The starting design was a 124-residue nanobody (VHH) modelled against the bacterial immunity protein Imm1. All structures and outcomes described here were computed, and none has been tested in the laboratory.

Target sequence: MKLNFKDYAIEPLPERDFLDANSLNDFLEDQRNESMMCKLVSDSGYQLQIGIDGDIGCAQFLSNDDMPPYYMALAPIQIIEEDSHDFDMTGSATYVASEHCLPFDLLKKIVIEFLQTGQRSELVKWEEV

Starting nanobody sequence: QVQLVESVGGLVQPGDSLRLSCAASGPNFDDYVMAWFRQVPGKEREFVSHILFDKYTNYADSVEGRFTISRDSAKRTVYLQMNTLAPEDTAAYYCAAIGFSSGYDPDDLENYSWGQGTLVTVSS

Here is the predicted structure of the unmutated complex.
Amino acid sequence: MKLNFKDYAIEPLPERDFLDANSLNDFLEDQRNESMMCKLVSDSGYQLQIGIDGDIGCAQFLSNDDMPPYYMALAPIQIIEEDSHDFDMTGSATYVASEHCLPFDLLKKIVIEFLQTGQRSELVKWEEV
Amino acid sequence: QVQLVESVGGLVQPGDSLRLSCAASGPNFDDYVMAWFRQVPGKEREFVSHILFDKYTNYADSVEGRFTISRDSAKRTVYLQMNTLAPEDTAAYYCAAIGFSSGYDPDDLENYSWGQGTLVTVSS
Repeated sequence: MKLNFKDYAIEPLPERDFLDANSLNDFLEDQRNESMMCKLVSDSGYQLQIGIDGDIGCAQFLSNDDMPPYYMALAPIQIIEEDSHDFDMTGSATYVASEHCLPFDLLKKIVIEFLQTGQRSELVKWEEV
Repeated sequence: QVQLVESVGGLVQPGDSLRLSCAASGPNFDDYVMAWFRQVPGKEREFVSHILFDKYTNYADSVEGRFTISRDSAKRTVYLQMNTLAPEDTAAYYCAAIGFSSGYDPDDLENYSWGQGTLVTVSS
């Protein structure tokens, strides 16, 4: 599978393609200290929209036409004390409920499986939102 | 399907330290949140600590600063280091595991796999 990366930052990174797990993993590790919100578009017909803010992340799965249904990955444990986290990285508030706030290392696994399958990872439960 | 076996607990004095271990067997150890719970007879089982991977930890308020959870994936083992033990820490301690795919419900104890428990007694 191939993922097309597009950033939502005020000063966005260039669009690029990821073809292999190692390059994608290294990219995500390089970006975790720089808060980021982006989409990863698969040639499977689906996209994964992700937020990264240090040790916290989130993932939403939807079709490439942006139409419902929308699915958010559920965290297996609570990793933040607040009821929600603000991924306000593009000048607009994006509040994500604590049950959808993932450990970054789990987010990476979800993203790598999406590269490989073009589908929601079976490592976690997903909730339609 | 993870199977959990705790180390032998013990009888200790107030202020002592004790380390519990829990050996896990079964597939996909790295896909589990590992946890410790404890239970005083006649009371509900209470959360002590959990760990995801080797760094995402939480503690009950009553043990924070005194207890440390850690995990060794190569040995398939989770640990609970208990320092500055007091009589109120006397309980049966249970190792527990919950898979990432079970969903986010920390209060649903039926989703956990449980060890058989080990008794820790702190003399009064």

Residues are numbered sequentially along each chain, not by an antibody scheme. The nanobody sat across the target loop from A75 to Q78, with binder V33, H50 and L52 gathered around target I77. In CDR2, F53, K55 and Y56 reached the target helix carrying D105, L106 and K109. In CDR3, F100 and Y104 lay against the target loop, while S101 met the backbone of target L123. Each variant was made from the running best, initially this design, and compared with it.

The variant combining F53T, Y56H and G103A was a far poorer predicted binder. Binder F53 had rested on target D105, L106 and K109, while Y56 had lain against target P103 and hydrogen-bonded to D105 and the F104 backbone. Binder G103 had only grazed the target. The variant could not be placed reliably, possibly because the CDR2 side chains had shrunk, although no mutation was isolated.

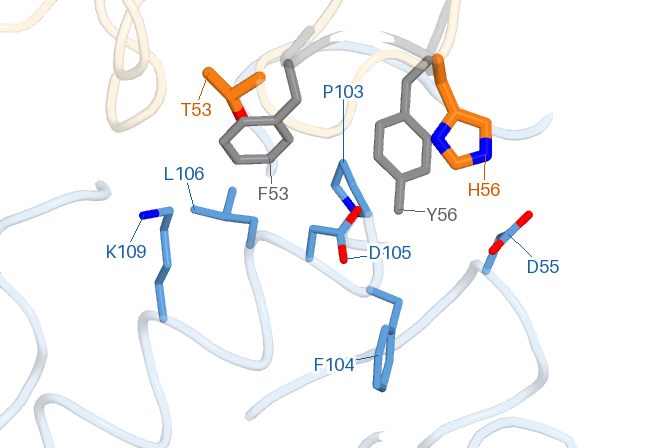
Y56H and F53T near target P103, D105, L106 and K109, with old side chains in gray, new ones in orange and target residues in blue. Dashes in these pictures mark polar contacts in a single prediction; a bond that most other predictions lack is treated as absent in the text.

Pairing Y56H with F100V also gave a far poorer predicted binder. Binder F100 had spanned target P76 and L106, and valine has less reach, while histidine offers less surface than tyrosine. No dependable pose emerged. The recurrence of Y56H cast suspicion on it without excluding F100V.

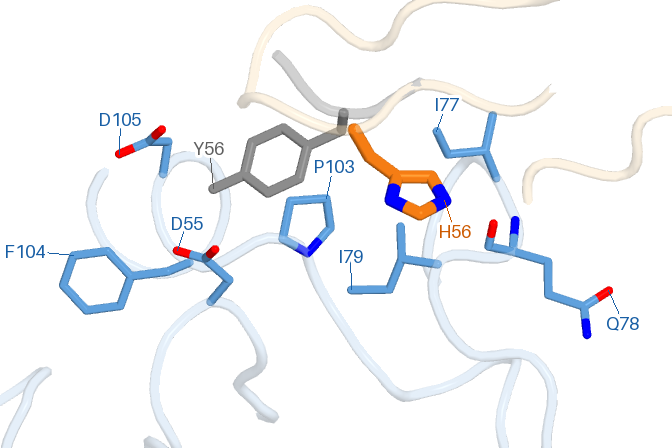
Y56H beside target P103, F104 and D105.

With S101H and G103D, the nanobody was a far poorer predicted binder. Binder S101 had made a backbone-to-backbone hydrogen bond with target L123 and touched V124, and binder G103 had brushed target A75, P76 and K125. Added bulk or charge may have disturbed this close approach, but the pose was too uncertain to tell.

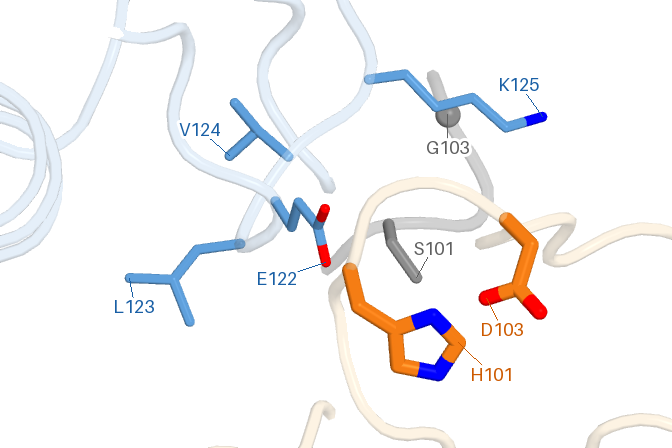
S101H and G103D beside target E122, L123, V124 and K125.

I98R, S102A and Y104L together produced a better predicted binder, which became the running best. Binder I98 had made no steady contact, whereas the longer R98 hydrogen-bonded to the backbone of target P76. Binder A102 gave up a marginal contact with target K125, and L104 kept the tyrosine's contacts with target A75, I77 and E99 but lost those with Q78. Elsewhere, binder D31 gained a salt bridge to target K109. The new polar contacts plausibly helped, though credit could not be divided among the mutations.

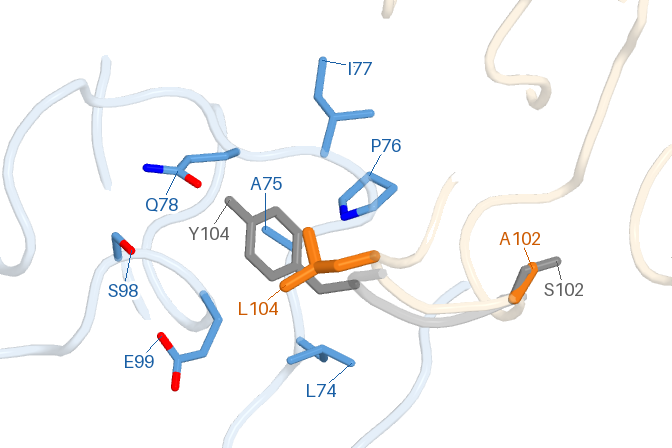
Y104L and S102A near target A75, I77, Q78 and E99.

The combination of K55L, Y56S and S101T was a far poorer predicted binder. Binder K55 had formed a salt bridge with target D55, despite lying near the like charge of target R32, and binder Y56 now rested on target I79 and P103. The mutations removed that lysine's charge and the aromatic ring, and added a branched side chain beside target L123. Any of these might explain why the variant found no settled position.

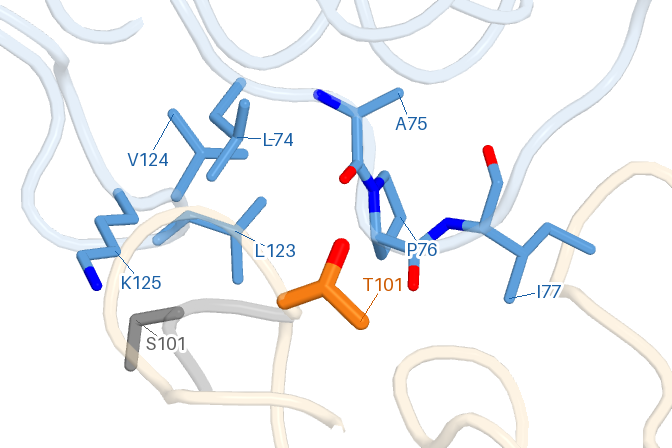
S101T near target L123, V124 and K125.

Y56L with F100P likewise made a far poorer predicted binder. The original rings had covered target I79 and P103 from binder position 56, and target P76, L106 and L123 from position 100. The new contacts could not be established. Leucine may have been too small a substitute despite being hydrophobic, or proline may have distorted CDR3.

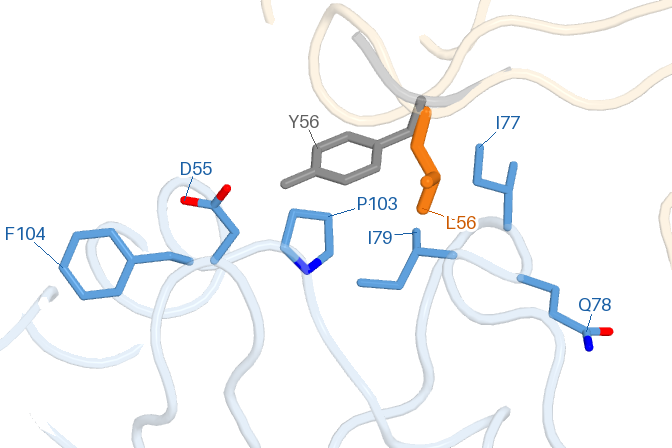
Y56L near target D55, I79 and P103.

F53V alone yielded a far poorer predicted binder. The phenylalanine had lain across target P103, D105 and L106, and with valine the complex had no reliable arrangement. This isolated position 53 as important, probably because a short, branched side chain cannot cover the start of the target helix as a flat ring does.

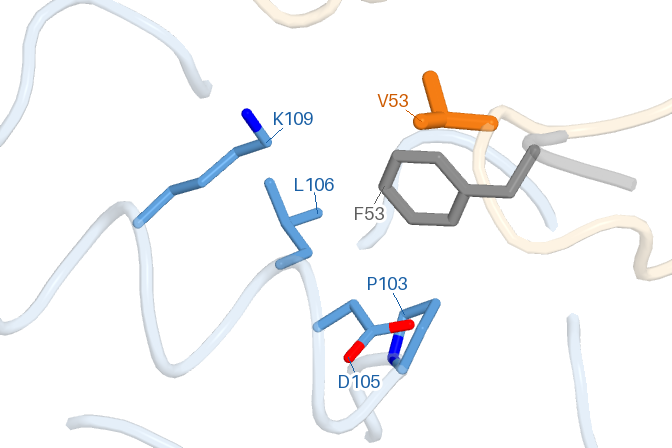
F53V facing target P103, D105, L106 and K109.

The variant carrying N58Y, S101L and L104T was a far poorer predicted binder. Binder N58 and S101 had hydrogen-bonded to the backbone of target Q78 and L123, respectively, and L104 had touched target A75, I77 and E99. Larger side chains may have crowded the backbone contacts, but the uncertain pose left the cause open.

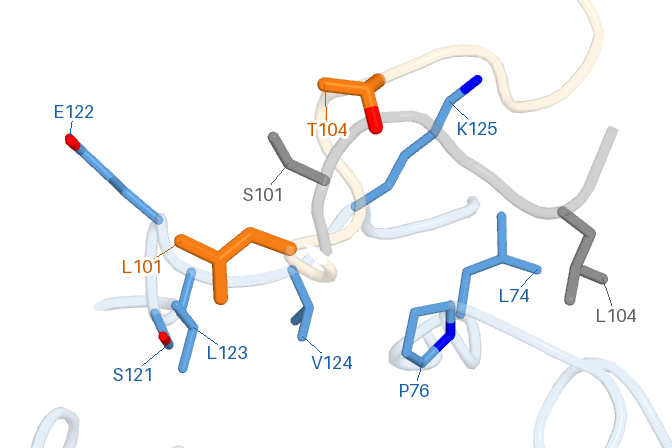
L104T and S101L near target L74, P76, L123 and V124.

L104R on its own gave a better predicted binder and was carried forward. The leucine had contacted target A75, I77 and E99, whereas the arginine lay against target P76 and E99. A positive charge near the glutamate might have been favorable, but no salt bridge appeared, and the contacts did not clearly explain the gain.

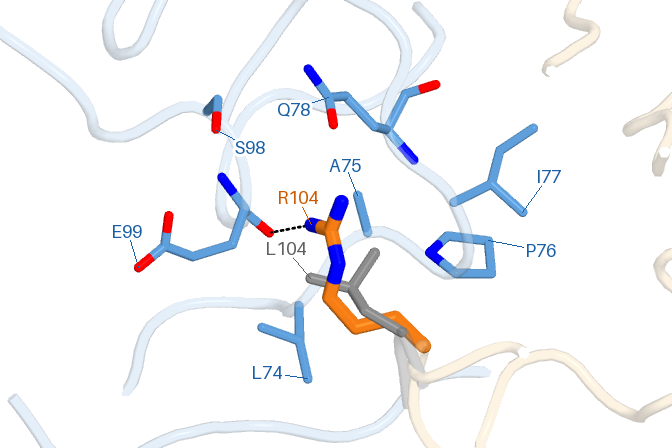
L104R beside target A75, P76, I77 and E99.

Introducing N58Q, S101P and R104L resulted in a far poorer predicted binder. The mutations altered the binder residues that bonded to the backbone of target Q78 and L123, and reversed the preceding gain. The variant could not be positioned with confidence. Because leucine at binder position 104 had previously supported a defined pose, the other mutations were the likelier causes.

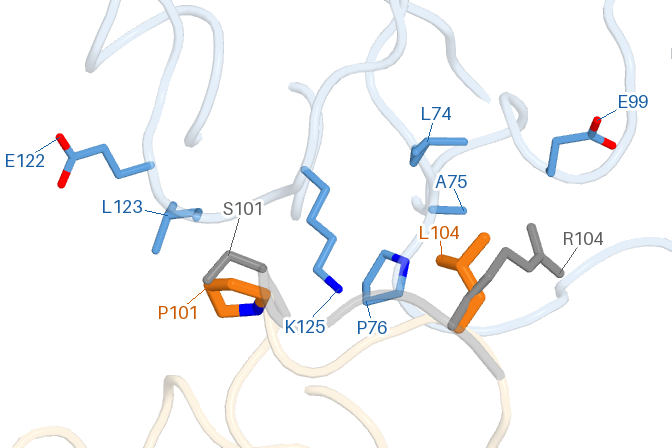
R104L and S101P near target P76, E99 and L123.

With S101P alone, the design was again a far poorer predicted binder. Serine had paired its backbone with that of target L123 and touched V124, and no trustworthy pose remained without it. Proline lacks an amide hydrogen and restricts the backbone, either of which could have prevented this pairing. The mutation was enough by itself to account for the previous result.

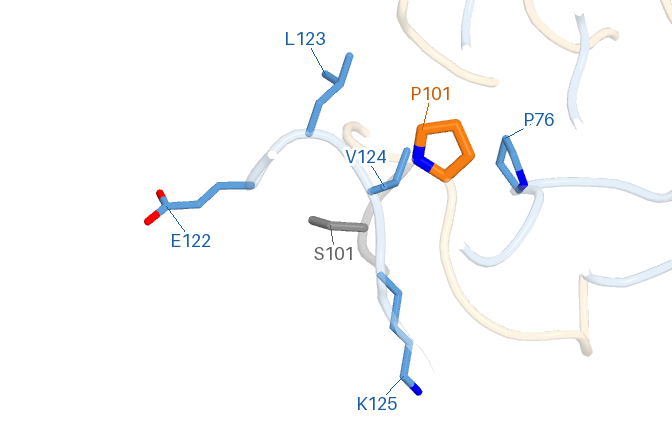
S101P beside target E122, L123, V124 and K125.

Y56W combined with F100M was a better predicted binder, and both mutations entered the running best. Binder Y56 had touched target I79 and P103 and hydrogen-bonded to the D55 backbone. Tryptophan lost that bond but spread over target D55, I56, I79 and P103. Binder M100 retained the phenylalanine's contacts with target P76, L106 and L123. Elsewhere, binder R104 gained a hydrogen bond to the backbone of target I77, and binder L52 lost contact with target P103. The broader indole ring was a plausible source of the gain, although it was not tested apart from the methionine.

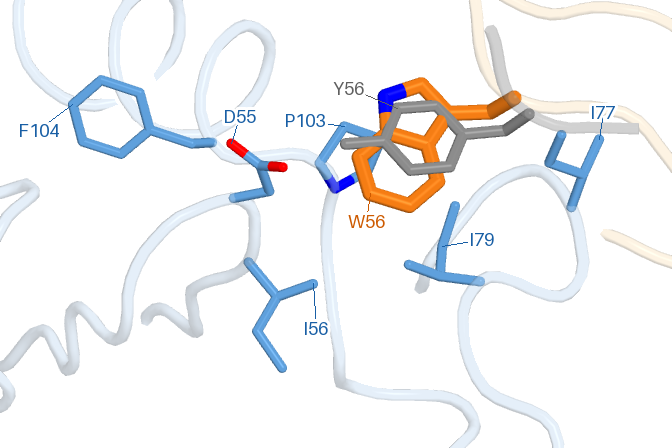
Y56W among target D55, I56, I79 and P103.

F53W made the nanobody a poorer predicted binder. Phenylalanine had contacted target P103, D105, L106 and K109, of which tryptophan kept only D105 and L106. Binder W56 gained contact with target I77, but the salt bridge from binder D31 to target K109 disappeared. So did the contact of binder L52 with target P76 and the bond from binder R104 to the target A75 backbone. Together with F53V, this suggested a site matched to the size of phenylalanine.

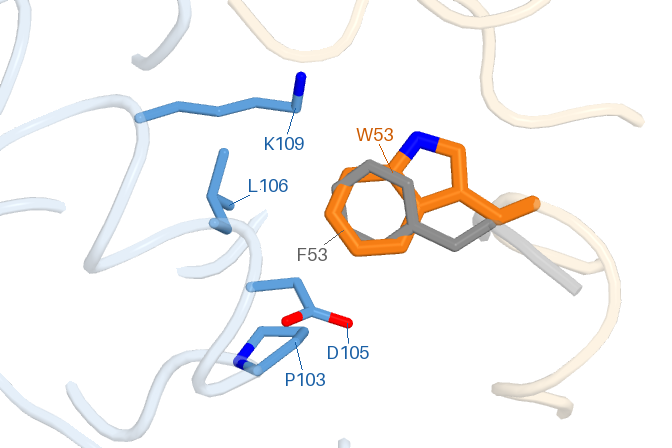
F53W facing target P103, D105, L106 and K109.

The variant with N58H, S101N and G103P was also a poorer predicted binder. Binder H58 and N101 preserved the existing backbone bonds. H58 added packing against target I77 and Q78, and N101 added packing against target L123 and a hydrogen bond to the E122 backbone. Binder P103 only skimmed target K125. However, binder R104 moved onto target Q78, losing L74, P76 and its bond to the I77 backbone. A shift in CDR3 may have outweighed the local gains, though the contacts did not settle this.

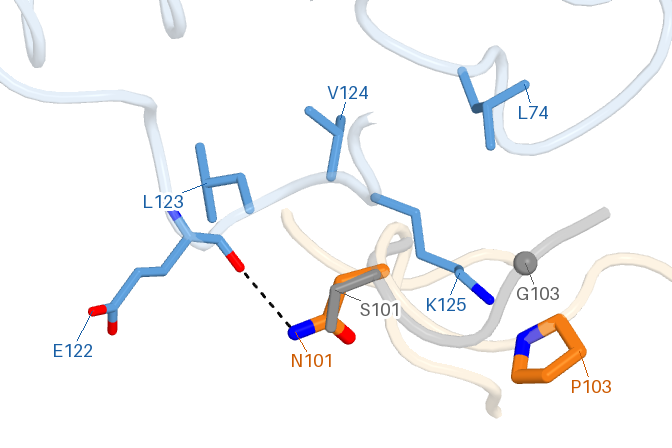
S101N and G103P near target E122, L123, V124 and K125.

L52I, R98G and G103F together gave a far poorer predicted binder. Binder L52 had rested on target P76 and I77, and R98 had bonded to the target P76 backbone. Glycine removed the arginine's side chain, isoleucine reshaped a hydrophobic contact, and phenylalanine added bulk close to target L74, P76 and K125. Without a credible pose, these effects could not be separated.

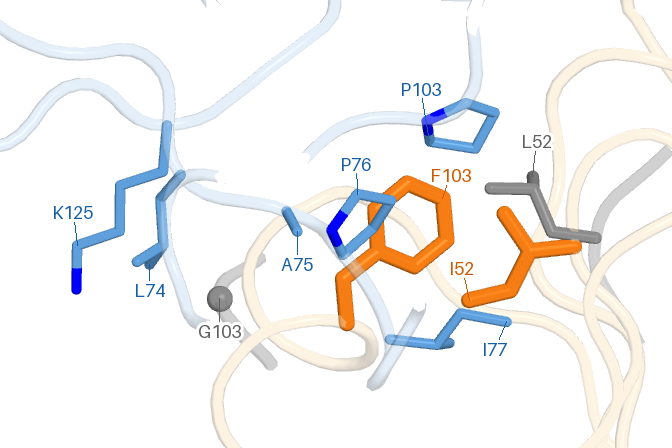
G103F and L52I near target L74, P76, I77 and K125.

The single mutation L52D produced a far poorer predicted binder. It replaced the leucine facing target P76 and I77 with a carboxylate, and the complex was no longer well defined. The likely cost was burying a charge against nonpolar side chains that could not compensate for the water it lost.

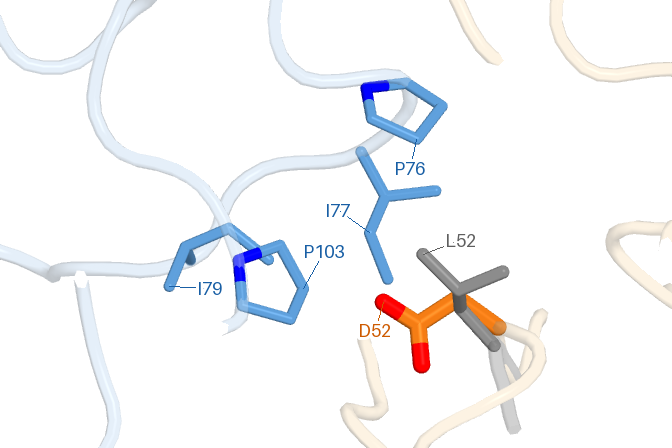
L52D beside target P76, I77, I79 and P103.

R104N left the design a comparable predicted binder, and the running best kept its arginine. Asparagine still touched target L74 and P76 but lost contact with target E99 and the bonds to the A75 and I77 backbone. The salt bridge from binder D31 to target K109 also went. These polar contacts therefore seemed dispensable in this background, as did a positive charge at binder position 104.

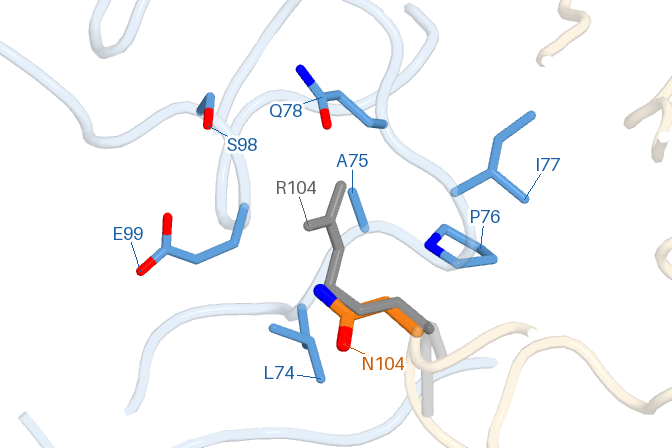
R104N near target L74, A75, P76, I77 and E99.

The best design overall carried Y56W, I98R, F100M, S102A and Y104R. It was a far better predicted binder than the starting nanobody, and its interface was modelled with confidence.

Final nanobody sequence: QVQLVESVGGLVQPGDSLRLSCAASGPNFDDYVMAWFRQVPGKEREFVSHILFDKWTNYADSVEGRFTISRDSAKRTVYLQMNTLAPEDTAAYYCAARGMSAGRDPDDLENYSWGQGTLVTVSS

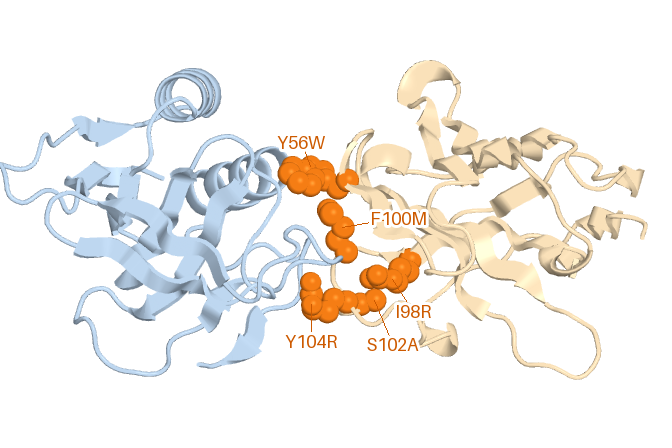
The whole final complex, with the target in pale blue, the binder in pale orange and side chains that differ from the start as orange spheres.

The predictions favored a binder that covered the nonpolar surface of target P76, I77, I79, P103 and L106 while hydrogen-bonding to the neighboring backbone. Single mutations gave the clearest guidance: a hydrophobic leucine at binder position 52, a phenylalanine-sized ring at 53, and a residue at 101, best serine among those tried, whose backbone could pair with target L123. Combined mutations supported a large aromatic at binder position 56, arginine at 98, and methionine or phenylalanine at 100. The best design also kept binder K55 opposite target D55 and binder N58 against the target Q78 backbone. Binder position 104 was more tolerant, with arginine preferred to leucine and asparagine doing about as well.

The predictions disfavored aspartate at binder position 52, either valine or tryptophan at 53, and proline at 101. Smaller residues at 56 and replacements of N58 or G103 appeared only in poorer predicted binders, but always alongside other mutations, so the case for avoiding them was less certain.